A phenylalanine set on a helix, with leucines and glutamates nearby, marks the site considered here on human interferon-induced very large GTPase 1 (GVINP1). The binder is a nanobody, and residues are numbered sequentially along each chain rather than by an antibody scheme. Every structure and every effect on binding described here comes from computation, not experiment.

Target sequence: DKRLFVLSILGLQSSGKSTVLNALFGLQFTVSAGKCTQGAYMQLLKVEETFTEELGFDFVLAVDTEGLRAPEHSNKSKDRDNELVTFVIGLANLTLINIFGENPSEMQDILQIVVQAFLRMKQVKIFPSCLFVHQNVGEATATDQTMDGRRRLEQKLDEMAAIAAEQEQCLDVTCFSDVIRFDVNTHVYYFAHLWDGNPPMAPPNPRYSHNVQQLKSRILMTATQESRGNIMKISDVKSRVQ

Starting nanobody sequence: QVQLVESGGGVVQPGRSLRLSCAASGVQFSIWAMYWYRQAPGKQRELVAKVSISGKSQNYADSVKGRFTISRDNSKNTMYLQMNSLKPEDTAVYYCAAGLIWEYGDHFEYWGQGTQVTVSS

Folding the sequences together gives this model.
Amino acid sequence: DKRLFVLSILGLQSSGKSTVLNALFGLQFTVSAGKCTQGAYMQLLKVEETFTEELGFDFVLAVDTEGLRAPEHSNKSKDRDNELVTFVIGLANLTLINIFGENPSEMQDILQIVVQAFLRMKQVKIFPSCLFVHQNVGEATATDQTMDGRRRLEQKLDEMAAIAAEQEQCLDVTCFSDVIRFDVNTHVYYFAHLWDGNPPMAPPNPRYSHNVQQLKSRILMTATQESRGNIMKISDVKSRVQ
Amino acid sequence: QVQLVESGGGVVQPGRSLRLSCAASGVQFSIWAMYWYRQAPGKQRELVAKVSISGKSQNYADSVKGRFTISRDNSKNTMYLQMNSLKPEDTAVYYCAAGLIWEYGDHFEYWGQGTQVTVSS
Repeated sequence: DKRLFVLSILGLQSSGKSTVLNALFGLQFTVSAGKCTQGAYMQLLKVEETFTEELGFDFVLAVDTEGLRAPEHSNKSKDRDNELVTFVIGLANLTLINIFGENPSEMQDILQIVVQAFLRMKQVKIFPSCLFVHQNVGEATATDQTMDGRRRLEQKLDEMAAIAAEQEQCLDVTCFSDVIRFDVNTHVYYFAHLWDGNPPMAPPNPRYSHNVQQLKSRILMTATQESRGNIMKISDVKSRVQ
Repeated sequence: QVQLVESGGGVVQPGRSLRLSCAASGVQFSIWAMYWYRQAPGKQRELVAKVSISGKSQNYADSVKGRFTISRDNSKNTMYLQMNSLKPEDTAVYYCAAGLIWEYGDHFEYWGQGTQVTVSS
């Protein structure tokens, strides 16, 4: 039975999720992805056999979701988003939260759902990891705004964690770092525009390629760490998605 | 900007040796599996050797096993291919590549421009 590292990405519809997925996995991801019954698309990526003992896993399961909907949706749409987010976070070893732009106000309800889902995982002693990915920011913003943008995101997540902790009666949770391992300086990645100008005439933006390399490095590091104790087998994941 | 630059190619007689180098810049070398490929005129590009992220695991095409040795020095961002007992059929352009850790076709992020190796009397 083979070891599986599960990576998922969450984000609103049209939030640049496909750009990140293609940058991480190549164009082949969108051709080969299979849909599961809960609005998630999955693709199994085989780790080259020469490297599996060094890495500690045999496969990566990449999970992409249908874009989450804005909070003006009906109650049924909101319940569906809750169920999808909880399922994906509970399944994945690492979840990427994709945010378009620097001010994630449109994603506030989704962030609350995400924080609640992580808190519920903590209560059942499942400890998934999380990274935030901010898409389509300017090159100066990717460097200069990190302190202010990070501070605002951290404050919002802490507020959401406190609210969720009160609702779930969790006395040991006062901030988001109590819910999961999180450091706003190391768990938030900023991505510049993909192209330096207008495609197809423009070359790729070098700052974007560098940011992708940094994210790939963090994903690989996380996967290697997870293989030491939390890695699932393919049979375990198969039963969960059915 | 990421660049992979091969060097060390040349013209040699059968039975001799060459050592190819692949120098990387603009990339975090220690997070990539590295590969040597070659392409002879009129033929498809073929894998020659691959080396894991740490350098501890290697694999070779059957045609070069026992004659070629791949290695990497992550502190110098450089990969090497020691080619011993060269044969005329080893004549090709040799390319280094950096790739993702999974098998999915021709899915390599970065390629070098190649260095020519010619084995002839």

The first candidate combines K50N and S54Y in CDR2. The starting design, which is the initial working design, cannot be placed reliably on the target, so neither old residue has assignable contacts. Predicted affinity is about the same. The placement remains uncertain, leaving no contacts to interpret.

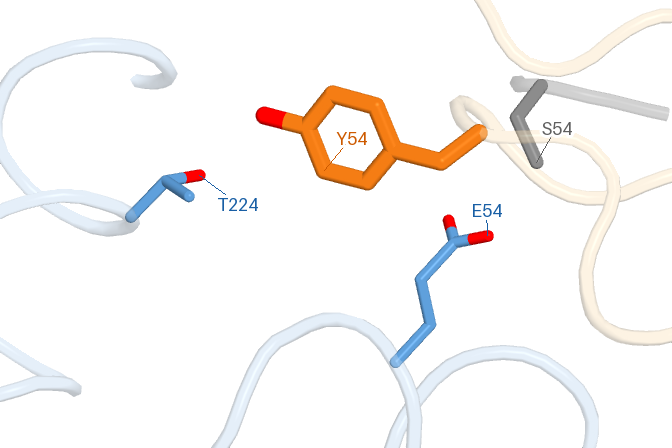
S54Y near target Glu54 and Thr224, with the old side chain in gray, the new one in orange and target residues in blue. Dashes in these pictures mark polar contacts in a single prediction; the text follows the consensus of the predictions, so the two can differ.

W102Y and Y104L replace two CDR3 aromatics whose contacts are likewise undefined. The predicted effect is neutral, and the starting design is retained. In the model, Tyr102 hydrogen-bonds to the backbone of target Leu24 and rests against Phe25 and Leu45, while Leu104 meets target Gln28, but these contacts bring no evident advantage.

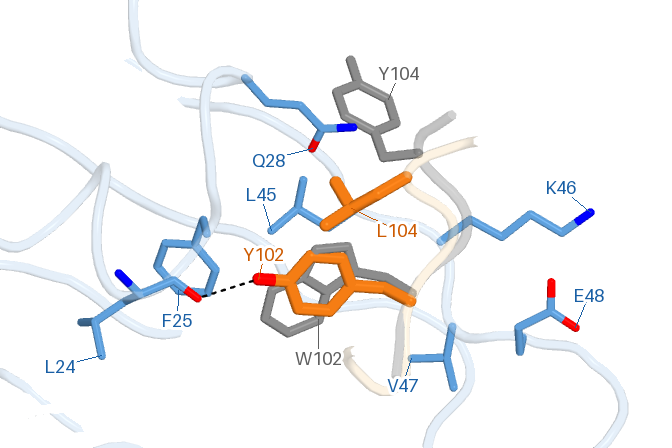
W102Y and Y104L, with target Leu24, Phe25, Gln28 and Leu45 through Glu48.

The next candidate pairs V27S in CDR1 with K50L in CDR2, again at positions without defined contacts. It is a far better predicted binder and becomes the working design. Leu50 lies against target Glu48 and Phe51, whereas Ser27 has no consistent partner. An aromatic surface plausibly suits leucine better than a charged lysine or polar asparagine, although this comparison cannot divide the credit between the two mutations.

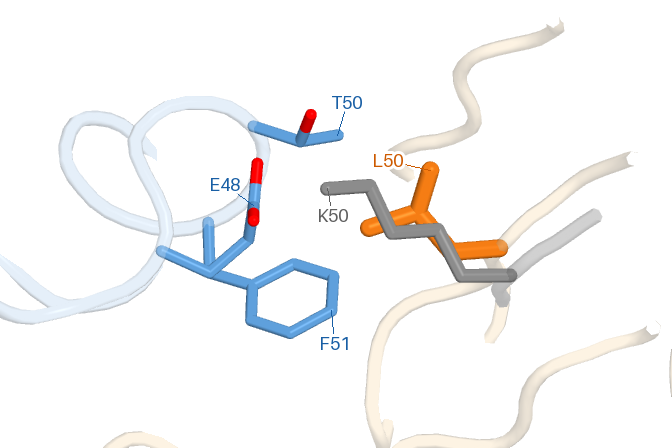
K50L, with target Glu48, Thr50 and Phe51.

In CDR1, W32H replaces a tryptophan that only grazes target Gln213. Predicted affinity hardly moves, and Trp32 stays. Histidine makes equally marginal contact with the glutamine, suggesting that the large indole contributes little and that the smaller ring adds nothing.

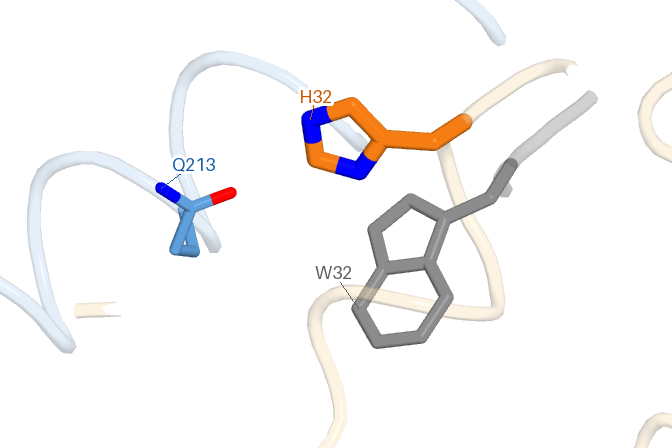
W32H beside target Gln213.

E109D shortens a CDR3 glutamate that forms a salt bridge with target Lys216. The predicted effect is negative, so Glu109 is kept. Aspartate preserves the bridge, and the contacts do not explain the decline. One possibility is that the extra methylene of glutamate lets the charges pair with less strain.

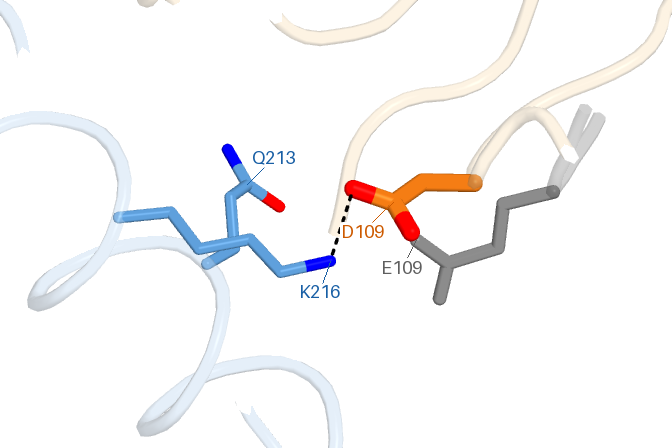
E109D, with target Gln213 and Lys216.

W32F returns to the tryptophan that brushes target Gln213. This candidate is neither a better nor a poorer predicted binder, and it is set aside. Phenylalanine also scarcely reaches the glutamine, and its ring has no polar group to offer the amide.

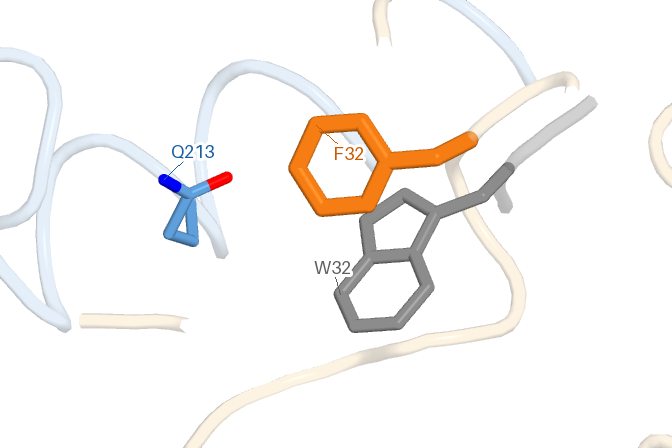
W32F beside target Gln213.

W32Y puts a phenol in place of the same loosely engaged tryptophan next to target Gln213. Predicted affinity is higher, and the mutation joins the working design. Tyr32 both rests against the glutamine and hydrogen-bonds to it. Binder Gln28 also comes into contact with it, although binder Ile101 loses a backbone hydrogen bond to target Glu48. Since neither histidine nor phenylalanine helps, the likely advantage is a hydroxyl held at the far end of the ring.

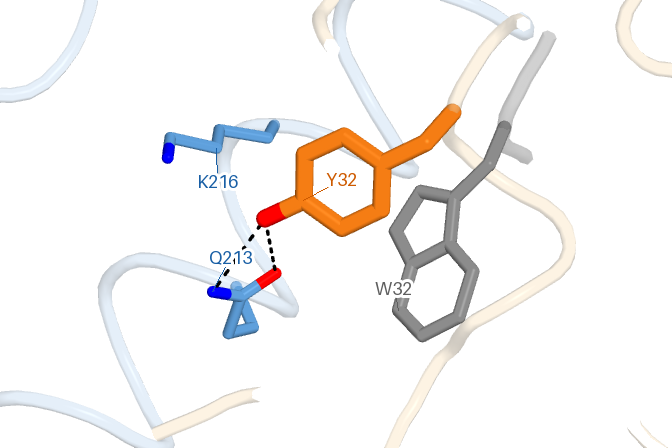
W32Y, with target Gln213 and Lys216.

In CDR3, I101M alters an isoleucine nestled against target Val47, Phe51, Leu55 and Phe57. There is no appreciable change in predicted affinity, and isoleucine is retained. Methionine keeps only Phe51 and Leu55 as partners, and neighboring Trp102 loses its hydrogen bond to the target Leu24 backbone. Gains elsewhere, including a hydrogen bond from binder Ser27 to target Gln213, may compensate.

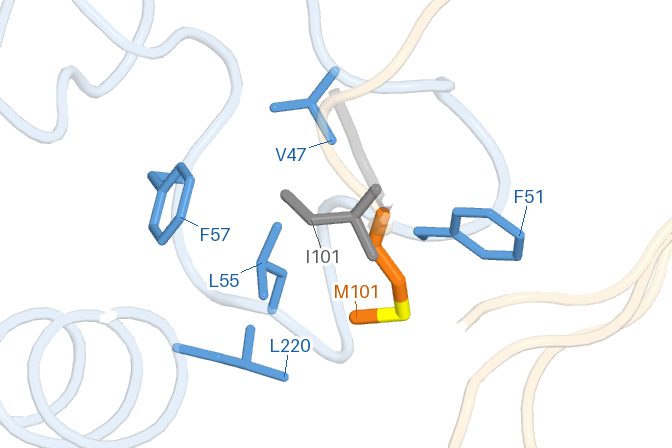
I101M among target Val47, Phe51, Leu55, Phe57 and Leu220.

L100W enlarges the adjacent CDR3 leucine, which leans on target Lys216. The predicted effect is negligible, and the mutation is not carried forward. Tryptophan reaches target Leu24 and Ile219 as well as Lys216, but binder Tyr32 and Asn59 lose their hydrogen bonds to target Gln213 and Thr50, respectively. The added packing may be offset by the adjustments needed to house so large a ring.

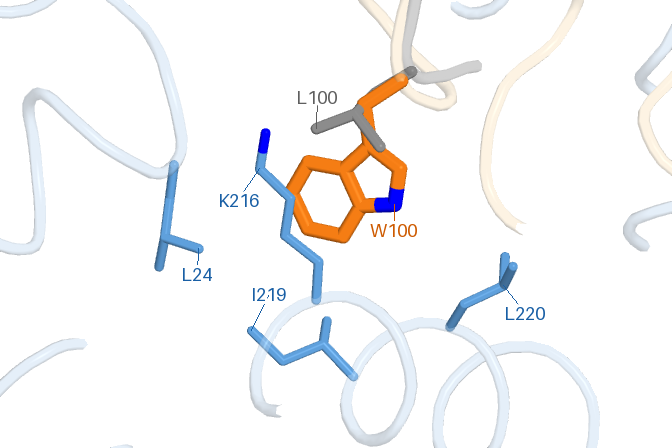
L100W, with target Leu24, Lys216, Ile219 and Leu220.

L50S substitutes a small polar side chain for the CDR2 leucine that covers target Glu48 and Phe51. Predicted affinity is far lower, and Leu50 remains. Serine loses both contacts and only skims target Thr50, while hydrogen bonds from binder Tyr32 to target Gln213 and from binder Ser57 to target Glu54 disappear. This single mutation points to a need for nonpolar bulk at binder position 50, and supports the inference that K50L drives much of the earlier paired gain.

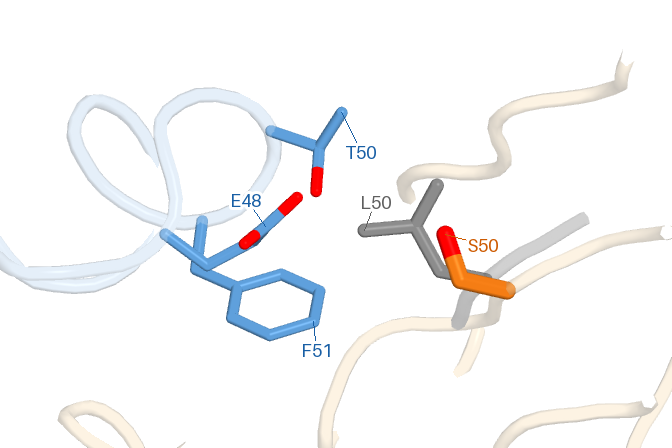
L50S, with target Glu48, Thr50 and Phe51.

L100F places a single aromatic ring where leucine contacts target Lys216. The result is a better predicted binder, which is adopted as the working design. Phe100 spans target Lys216 and Leu220, binder Trp102 gains target Leu7 and Leu24, and binder Ser54 adds a backbone hydrogen bond to target Glu54. These gains apparently outweigh losses that include the hydrogen bonds from binder Tyr32 and Tyr110 to target Gln213. Phenylalanine probably extends the nonpolar contact along the helix while fitting more easily than tryptophan.

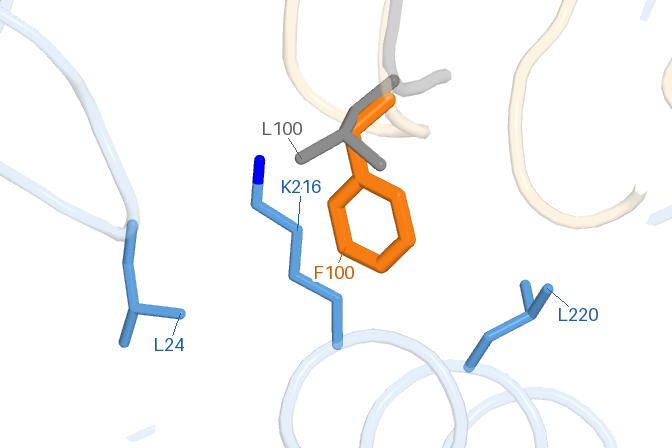
L100F, with target Leu24, Lys216 and Leu220.

S57G removes a CDR2 side chain that hydrogen-bonds to target Glu54. Predicted affinity holds roughly level, and the working design keeps its serine. Glycine makes only glancing contact with target Thr50 and Glu54, while binder Tyr32 recovers its hydrogen bond to target Gln213. The serine's bond therefore seems either minor or replaceable.

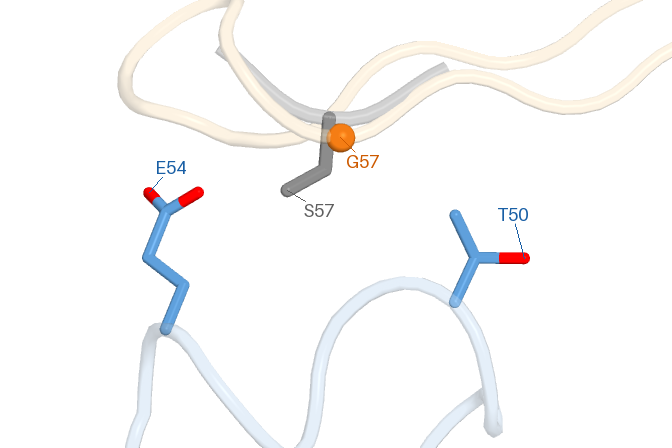
S57G, with target Thr50 and Glu54.

Q28L changes the binder's CDR1 glutamine that sits against target Gln213. The candidate is a comparable predicted binder and is not adopted. Leucine maintains the contact, which suggests that no amide is required there. Elsewhere, the renewed hold of binder Tyr32 on target Gln213 may balance the loss of the salt bridge between binder Glu109 and target Lys216.

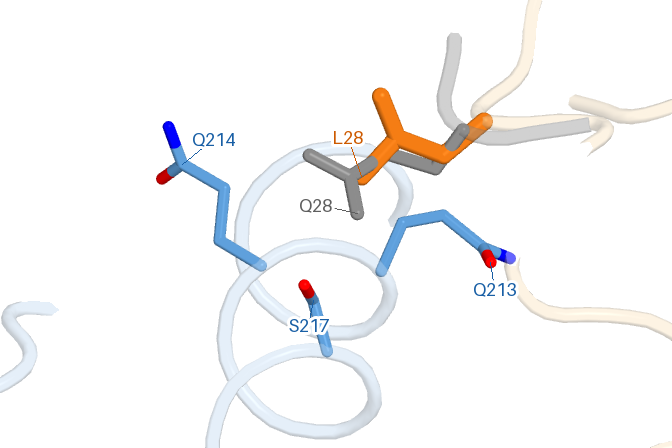
Q28L, with target Gln213, Gln214 and Ser217.

I101V trims one carbon from the CDR3 isoleucine, which now touches target Leu55, Phe57 and Leu220. The predicted effect is again neutral, leaving Ile101 in place. Valine retains target Leu55 and Leu220 but not Phe57. Taken with the methionine result, this suggests a position tolerant of several nonpolar shapes.

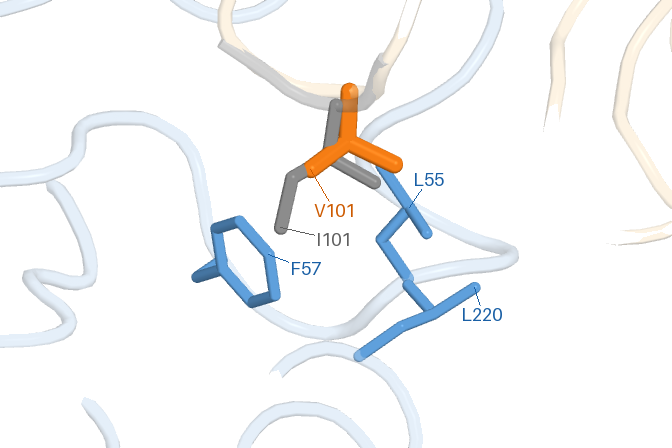
I101V, with target Leu55, Phe57 and Leu220.

The best design overall carries V27S, W32Y, K50L and L100F. Its predicted affinity is far higher than that of the start, and its interface is modelled with confidence.

Final nanobody sequence: QVQLVESGGGVVQPGRSLRLSCAASGSQFSIYAMYWYRQAPGKQRELVALVSISGKSQNYADSVKGRFTISRDNSKNTMYLQMNSLKPEDTAVYYCAAGFIWEYGDHFEYWGQGTQVTVSS

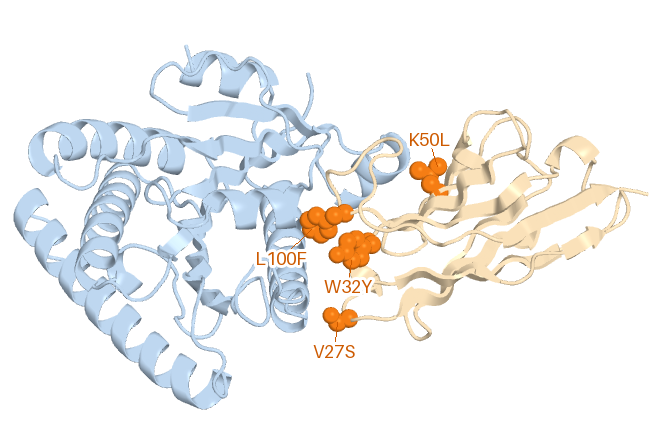
The whole final complex, with the target in pale blue, the binder in pale orange and the side chains that differ from the start as orange spheres.

The predictions favor a binder that covers target Phe51 and the nonpolar surface around Leu220. Binder Leu50 is the clearest preference, joining Ala33, Tyr35 and Ser52 around target Phe51. In CDR3, phenylalanine is favored at position 100, against target Lys216 and Leu220, while position 101 accepts isoleucine, methionine or valine. Binder Trp102 lies among target Leu7, Leu24, Phe25, Leu45, Val60 and Ile219, although no candidate isolates its contribution.

Polar contacts complete the modelled interface. Binder Ser52, Ser54 and Ser57 hydrogen-bond to target Glu54, binder Asn59 to target Thr50, and binder Ser27 to target His210, while binder Glu109 pairs with target Lys216. Tyrosine is favored at binder position 32, even though its bond to target Gln213 comes and goes and is absent from the final model. The predictions argue against small, polar or charged residues at binder position 50 and against shortening Glu109 to aspartate, and they give no reward for the extra bulk of tryptophan at position 100.